Interviewer: This site on a C-type lysozyme inhibitor domain-containing protein from Bacteroidota mixes acidic side chains and lysines with exposed aromatic and aliphatic groups. How can an antibody cover the greasy parts while satisfying the charges?

The target is: MRHTYLFVLLTFVATSISTSCIKEKETQPMSCVLETANAVFTEASIEVTYTLEVSGDYQVASFYYYDETGKVIIENPTGPSSITVALTNQKLLKAGAEGSVKTGAMKVSYTAQTNTNLYTGSDQCVQTTQ

The starting Fv is: VH: EVQLVESGGALVQPGRSLRLSCAASGFTFSSYAMHWVRQAPGKGLEWVSGITSTSSRTGYADSVKGRFTISRDNAKNSLYLQVNSLRAEDTALYYCVKLDLPNTGPEDAGYYLAYWGQGTLVTVSS VL: DIVMTQFPLSLPVTPGEPASISCRSSQSSPFSSGDLELDWYLQKPGQSPQLLIYLVSNRASGVPDRFSGSGSGTDFTLKISRVEAEDVGVYYCMQSERWYTFGQGTRLEIK

This is the structural model for those sequences.
């Protein structure tokens, strides 16, 4: 009895997903001035995470937050940033940023979770294609 | 109840070094940023250096940057300032200082140099 | 560092008269959304400095309403509407935007 090999050739047709050719070549940078509202906590201590989020075509000139020494300024951050500080007997939760976006976004925020409270704040700047 | 007691000031020649200390009591030292401020005889106040509660960030005035080093030992409730390459213009009373907040509302979001020690005198003279 | 420059450095005043102290910073706030974080301190003879005004214009707790602060950009002013004998001492402006920098101080004296 002869053994016959039947190889089924499975051809996968990879469909190329074309990236959009609709690139906005004339988009002007939009100035961004971001600042969270001041928030005050009542706990004896908290841990707060301050976040700078960025996407697309952006330039961040400066980012700031408050720690136990006061305002902390980071000039020309190179990308997203996340900073967690412990605050004791210090009541200010605030962050901000300045910069520009062409097609993209900048966002500043803070989050502090305690046993009894959640403190959040954010501000953002978004520009889509026109 | 907050007490800050500085020590280690002395009369020294230019180019010498000292280590200033501050013993803290009456608060949870390990939870607060601390600062050094100096006042030359008959002159105004000058902020010298600051340090976060965990030593994660330090700062220095341009006049002392590269010569002075701030540090802390939270287990001993102590703040330090290593003062190297001393110059005549470093002659001053050196204060240990703790921050606090002025008020409790959102519109009152600021920090101030609230508690000051008695100071330790550094004299730099030939 | 941000340099703070005060005027005048010496201020003799007759009791009951107004007084005005100017402070100029070498830089404005890098953020368009706010003023430079600018505070005023008083060091009375033989005492530690005490806060008078924080964030340009806010009076600290217990500070009399005859003290007022104002300004924007790089130019700031402390005013005392009617000077009293207890107001003698050295007044400092201080920026708190980037660590701290004091002005030179203004010595207020009763003449």
């Amino acid at each position: 009895m002869r053994h016959t090999y039947l190889f089924v050739l499975l051809t996968f047709v990879a469909t190329s997903i074309s990236t959009s050719c609709i690139k906005e070549k004339e988009t002007q940078p939009m100035s961004c001035v971001l600042e969270t509202a001041n928030a005050v906590f009542t706990e004896a201590s908290i841990e707060v995470t301050y976040t700078l989020e960025v996407s697309g075509d952006y330039q961040v000139a400066s980012f700031y937050y408050y720690d136990e020494t006061g305002k902390v300024i980071i000039e020309n951050p190179t990308g997203p940033s996340s900073i967690t500080v412990a605050l004791t007997n210090q009541k200010l939760l605030k962050a901000g940023a300045e910069g520009s976006v062409k097609t993209g976004a900048m966002k500043v925020s803070y989050t502090a979770q305690t046993n009894t409270n959640l403190y959040t704040g954010s501000d953002q700047c978004v520009q889509t294609t026109q | 109840e907050v007490q800050l007691v500085e020590s280690g000031g002395a009369l020294v020649q230019p180019g010498r070094s000292l280590r200033l200390s501050c013993a803290a009591s009456g608060f949870t030292f390990s939870s607060y940023a601390m600062h050094w401020v100096r006042q030359a005889p008959g002159k105004g106040l000058e902020w010298v250096s600051g340090i976060t509660s965990t030593s994660s960030r330090t700062g220095y005035a341009d006049s002392v940057k590269g010569r002075f080093t701030i540090s802390r030992d939270n287990a001993k409730n102590s703040l330090y300032l290593q003062v190297n390459s001393l110059r005549a213009e470093d002659t001053a009373l050196y204060y240990c200082v703790k921050l606090d907040l002025p008020n409790t509302g959102p519109e009152d979001a600021g920090y101030y140099l609230a508690y000051w020690g008695q100071g330790t005198l550094v004299t730099v003279s030939s | 560092d941000i340099v703070m420059t005060q005027f005048p450095l010496s201020l003799p005043v007759t009791p009951g008269e107004p007084a005005s102290i100017s402070c100029r910073s070498s830089q404005s706030s890098p953020f368009s959304s706010g003023d430079l974080e600018l505070d005023w301190y008083l060091q009375k003879p033989g005492q530690s400095p005490q806060l008078l005004i924080y964030l340009v214009s806010n009076r600290a707790s217990g500070v009399p309403d005859r003290f007022s602060g104002s300004g924007s950009g790089t130019d700031f002013t402390l005013k005392i509407s009617r000077v009293e004998a207890e107001d003698v001492g050295v007044y400092y402006c201080m920026q708190s935007e980037r660590w701290y920098t004091f002005g030179q101080g203004t010595r207020l004296e009763i003449k």

Designer: All the structures and outcomes here are computed predictions, untested by experiment. HC and LC mark the antibody's heavy and light chains, and residues without either label belong to the target. Numbering runs sequentially along each chain, not by an antibody scheme.

Interviewer: What happens with HC p.Arg57Lys + LC p.Pro30Gly?

Designer: HC Arg57, in CDR-H2, forms a salt bridge with Asp67, hydrogen-bonds to Thr69 and rests against Val72. LC Pro30 grazes Ile73 and Glu98. The variant is predicted to bind far worse, with no reliable placement on the target. Lysine may fail to reproduce arginine's hydrogen bonding, or glycine may loosen CDR-L1.

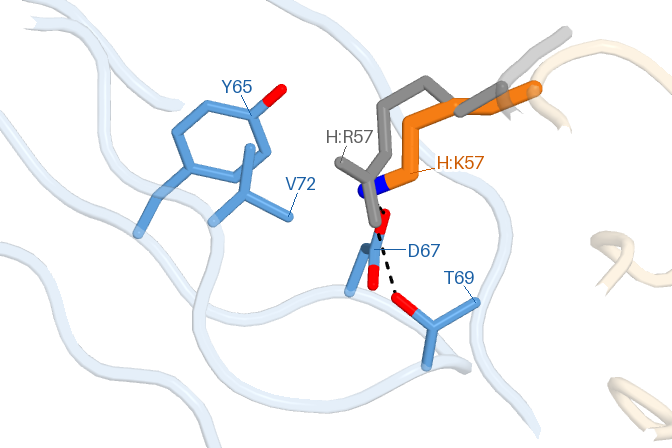
HC p.Arg57Lys is shown with the old side chain gray, the new one orange, and target Tyr65, Asp67, Thr69 and Val72 blue. Here and below, any dashes link polar atoms that lie close in one sampled model; the discussion ignores those that don't recur across predictions.

Interviewer: And HC p.Arg57Lys + LC p.Pro30His?

Designer: The same contacts are at stake, and computed binding again goes down sharply, leaving the complex uncertain. The shared lysine is a natural suspect, but both variants also remove the proline.

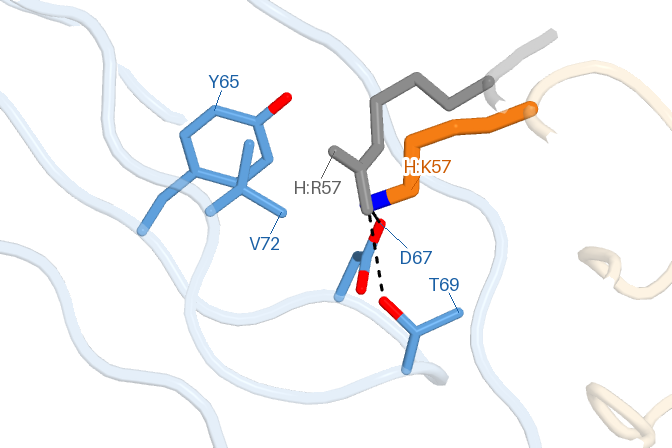
HC p.Arg57Lys appears beside target Tyr65, Asp67, Thr69 and Val72.

Interviewer: What about LC p.Phe31Lys + LC p.Trp99Leu?

Designer: LC Phe31 lies across the strand residues Ser62, Tyr64, Ile73 and Glu98, while LC Trp99 contacts Thr69. The pair is predicted to impair binding. The antibody shifts, neither replacement holds a steady contact, and LC Ser32 loses its hydrogen bonds to Glu98. Lost aromatic surface is a plausible cause.

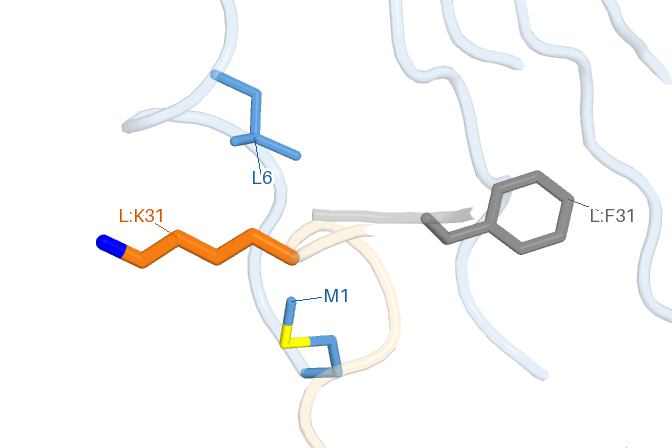
LC p.Phe31Lys is shown with target Met1 and Leu6, the old binder overlaid on the new pose.

Interviewer: How does LC p.Phe31Lys + LC p.Trp99Gln fare?

Designer: It removes the same two rings and is also predicted to bind worse than the parent sequence. LC Gln99 finds no lasting partner, while LC Lys31 reaches Glu35 but sits near Lys94. Charge repulsion may compound the lost packing.

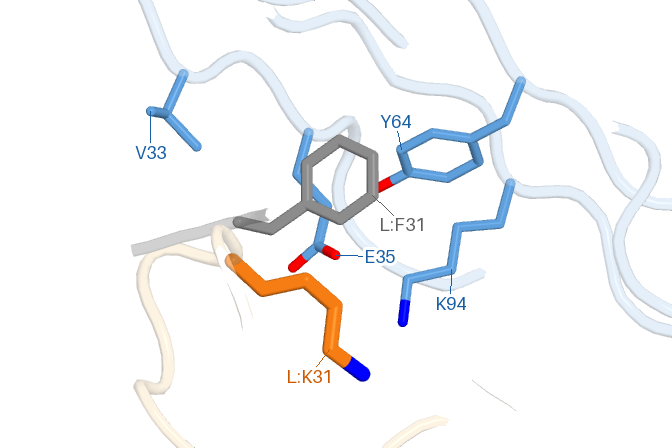
LC p.Phe31Lys is shown with target Val33, Glu35, Tyr64 and Lys94, the old binder overlaid on the new pose.

Interviewer: What does HC p.Tyr32Met + HC p.Thr104Leu do?

Designer: HC Tyr32 touches and hydrogen-bonds to Asn89, and HC Thr104 brushes Val40 and Lys91. Computed binding is about the same, so the parent sequence stays. HC Met32 only skims Thr88 and Lys91, and HC Leu104 skims Val40, suggesting that the tyrosine's hydrogen bond is dispensable.

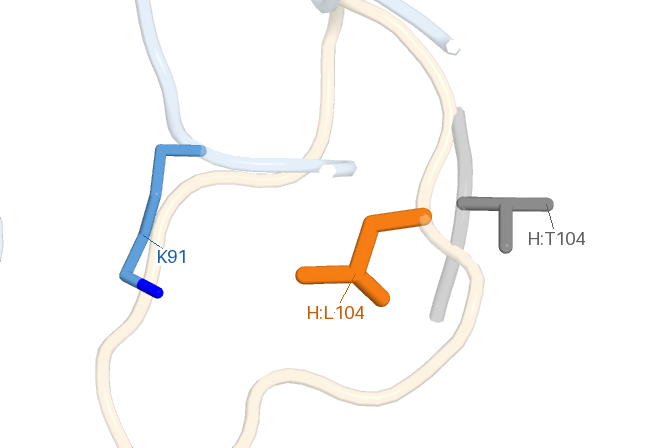
HC p.Thr104Leu appears with target Lys91.

Interviewer: And HC p.Leu101Asp + HC p.Tyr111Gln?

Designer: Both sit in CDR-H3, HC Leu101 against Gln90 and Lys91, and HC Tyr111 against Gly70. The predicted effect is strongly negative, and no dependable pose emerges. These polar replacements probably cannot supply the same packing, even with a target lysine near the new acid's position.

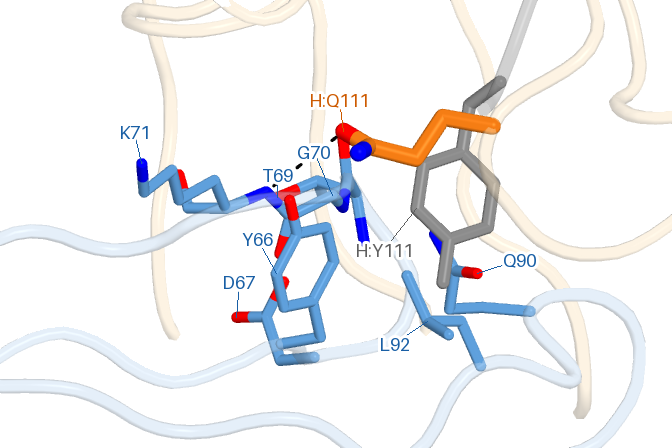
HC p.Tyr111Gln is shown among target Tyr66, Asp67, Gly70, Gln90 and Leu92.

Interviewer: What comes of LC p.Gly34Ser + LC p.Tyr100Arg?

Designer: LC Gly34 has no stable contact, and LC Tyr100, in CDR-L3, hydrogen-bonds to the Thr69 backbone. This variant is predicted to bind better and becomes the parent sequence. Arginine keeps that bond, LC Ser34 lightly touches Lys71, and LC Ser33 gains a backbone hydrogen bond to Glu98. CDR-L1 may be better seated, though either mutation could be responsible.

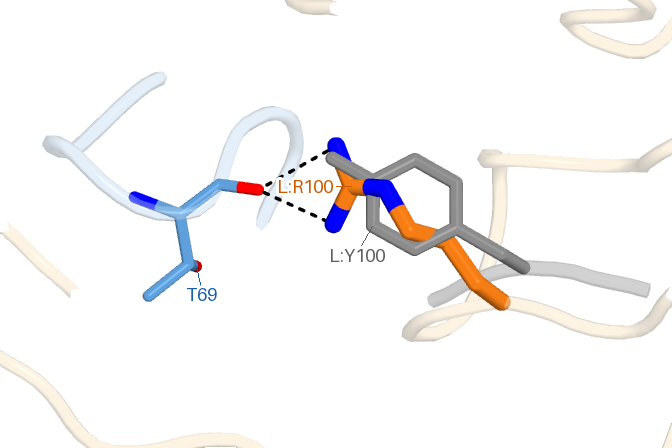
LC p.Tyr100Arg appears beside target Thr69.

Interviewer: How about HC p.Ala109Asp + HC p.Tyr111Phe?

Designer: In the new parent sequence, HC Ala109 rests on Leu92, while HC Tyr111 contacts Gly70 and Gln90 and hydrogen-bonds to the latter. Computed binding goes down steeply, without a trustworthy pose. Placing a charge against leucine could be costly, as could removing the tyrosine hydroxyl.

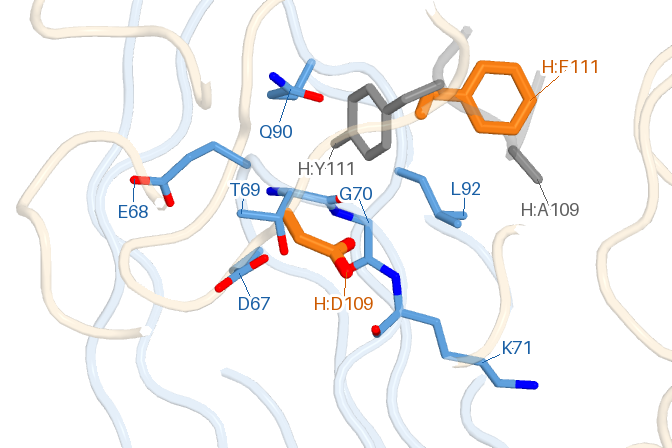
HC p.Ala109Asp + HC p.Tyr111Phe is overlaid on the earlier pose, with target Asp67, Gly70, Gln90 and Leu92.

Interviewer: And HC p.Ala33Asp + LC p.Ser96Asp?

Designer: HC Ala33 nestles against Glu68 and Thr69, and LC Ser96 just reaches Lys71. The pair is predicted to be very harmful, and the binding geometry becomes uncertain. An aspartate facing Glu68 may be repelled, although the light-chain change could contribute.

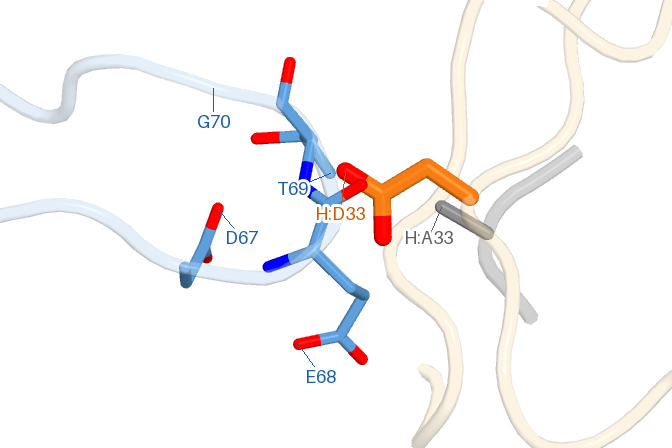
HC p.Ala33Asp is overlaid on the earlier pose, with target Asp67, Glu68, Thr69 and Gly70.

Interviewer: What happens with HC p.Tyr32Thr + HC p.Thr52Ile?

Designer: HC Tyr32 bonds to Asn89, and HC Thr52 leans on Glu68. The mutations are predicted to be harmless, but bring no gain and are not kept. HC Ile52 preserves the Glu68 contact, HC Thr32 grazes that residue, and CDR-H3 trades some contacts for others. Again the tyrosine seems replaceable.

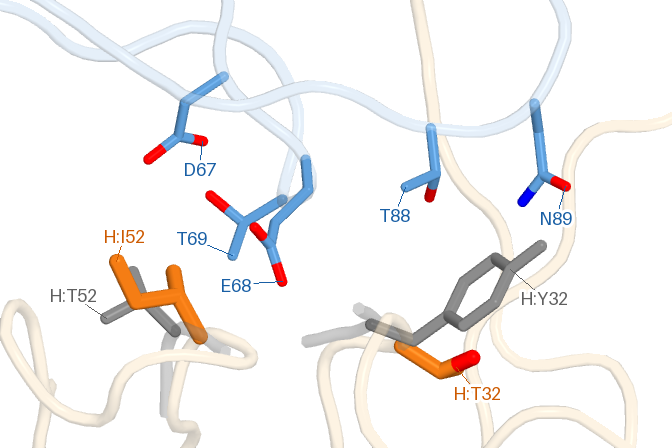
HC p.Tyr32Thr + HC p.Thr52Ile is shown with target Asp67, Glu68, Thr69, Thr88 and Asn89.

Interviewer: What about HC p.Ser55Gly + HC p.Leu101Phe?

Designer: HC Ser55 has no regular partner, while HC Leu101 meets Gln90 and Lys91. The predicted effect is neutral, and the parent sequence stands. HC Phe101 still lies against Lys91, so this position appears to accept another hydrophobic side chain.

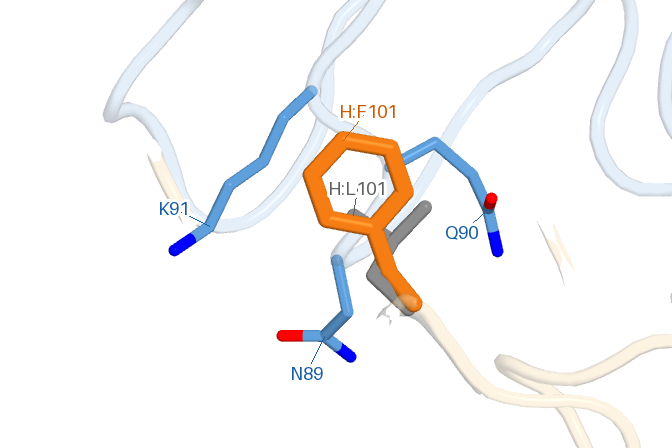
HC p.Leu101Phe appears with target Asn89, Gln90 and Lys91.

Interviewer: And HC p.Pro102Leu + HC p.Glu107Asp?

Designer: Neither original CDR-H3 residue touches the target consistently. The pair is predicted to improve binding and is carried forward. HC Leu102 makes no steady contact and HC Asp107 only brushes Asn38, so their own contacts do not explain it. Elsewhere, HC Ser31 gains hydrogen bonds to Thr88 and Asn89, and HC Leu101 exchanges Gln90 for Val40, perhaps reflecting a reshaped loop.

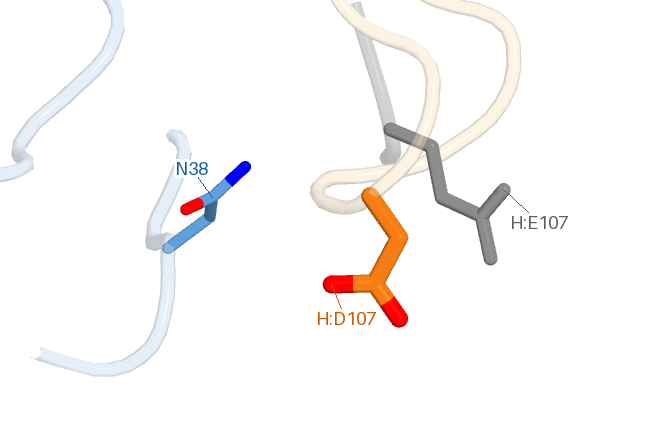
HC p.Glu107Asp is shown beside target Asn38.

Interviewer: How does HC p.Arg57His + HC p.Leu101Glu fare?

Designer: HC Arg57 still engages Asp67, Thr69 and Val72, and HC Leu101 now covers Val40 and Lys91. Computed binding goes down. Histidine hydrogen-bonds to Asp67 and touches Val72, but lacks the salt bridge and the Thr69 bond. Glutamate scarcely reaches Asn89 and Lys91. Either weakened attachment could account for the decline.

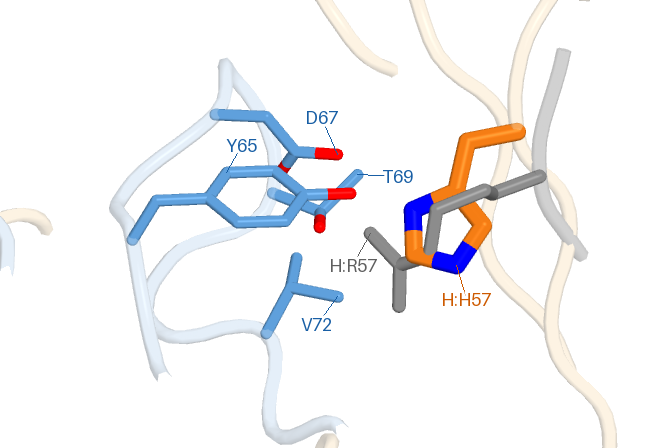
HC p.Arg57His appears with target Tyr65, Asp67, Thr69 and Val72.

Interviewer: What does HC p.Ser53Gly + LC p.Leu36Lys do?

Designer: HC Ser53 hydrogen-bonds to Glu68 through both backbone and side chain, while LC Leu36 has no persistent contact. The predicted effect is positive, and both mutations are kept. HC Gly53 retains the backbone bond, and LC Lys36 finds no steady partner. HC Tyr32 gains contact with Lys91 and HC Leu101 with Leu92, while a few other contacts lapse. The benefit may be indirect and cannot be assigned to either mutation.

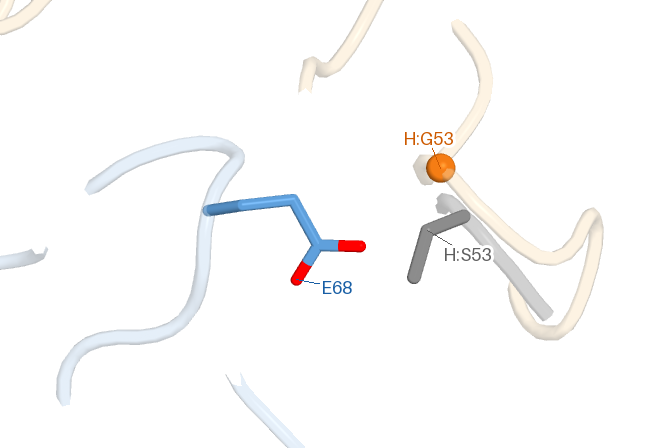
HC p.Ser53Gly is shown beside target Glu68.

Interviewer: Which design comes out best overall?

Designer: The one carrying LC p.Gly34Ser + LC p.Tyr100Arg + HC p.Pro102Leu + HC p.Glu107Asp + HC p.Ser53Gly + LC p.Leu36Lys. It is predicted to bind far better than the start, with a confidently modelled interface.

Its sequence is: VH: EVQLVESGGALVQPGRSLRLSCAASGFTFSSYAMHWVRQAPGKGLEWVSGITGTSSRTGYADSVKGRFTISRDNAKNSLYLQVNSLRAEDTALYYCVKLDLLNTGPDDAGYYLAYWGQGTLVTVSS VL: DIVMTQFPLSLPVTPGEPASISCRSSQSSPFSSSDKELDWYLQKPGQSPQLLIYLVSNRASGVPDRFSGSGSGTDFTLKISRVEAEDVGVYYCMQSERWRTFGQGTRLEIK

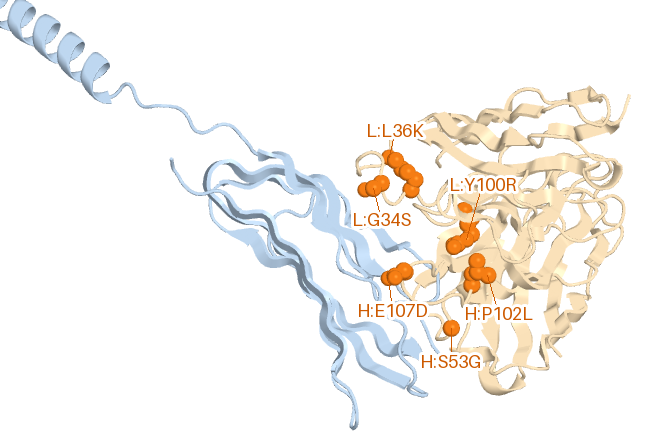
The whole complex is shown with the target pale blue, the binder pale orange, and side chains that differ from the start as orange spheres.

Interviewer: So what does this target want from a binder?

Designer: The predictions favor a close grip on the loop from Asp67 to Gly70: arginine at HC 57, a small uncharged residue at HC 33, a backbone bond from HC 53, and a hydrogen-bonding side chain at LC 100. Alongside, they favor a hydrophobic residue at HC 101 against Val40, Lys91 and Leu92, tyrosine at HC 111, and aromatic rings at LC 31 and LC 99. LC Glu97 and LC Arg98 supply matching charges for Lys71 and Glu75.

They disfavor variants that put acids at HC 33, HC 101 or HC 109, replace HC Arg57 or HC Tyr111, or remove those light-chain rings, although paired mutations leave individual blame uncertain. The predicted gains come from preserving the main contacts while varying the loop residues around them.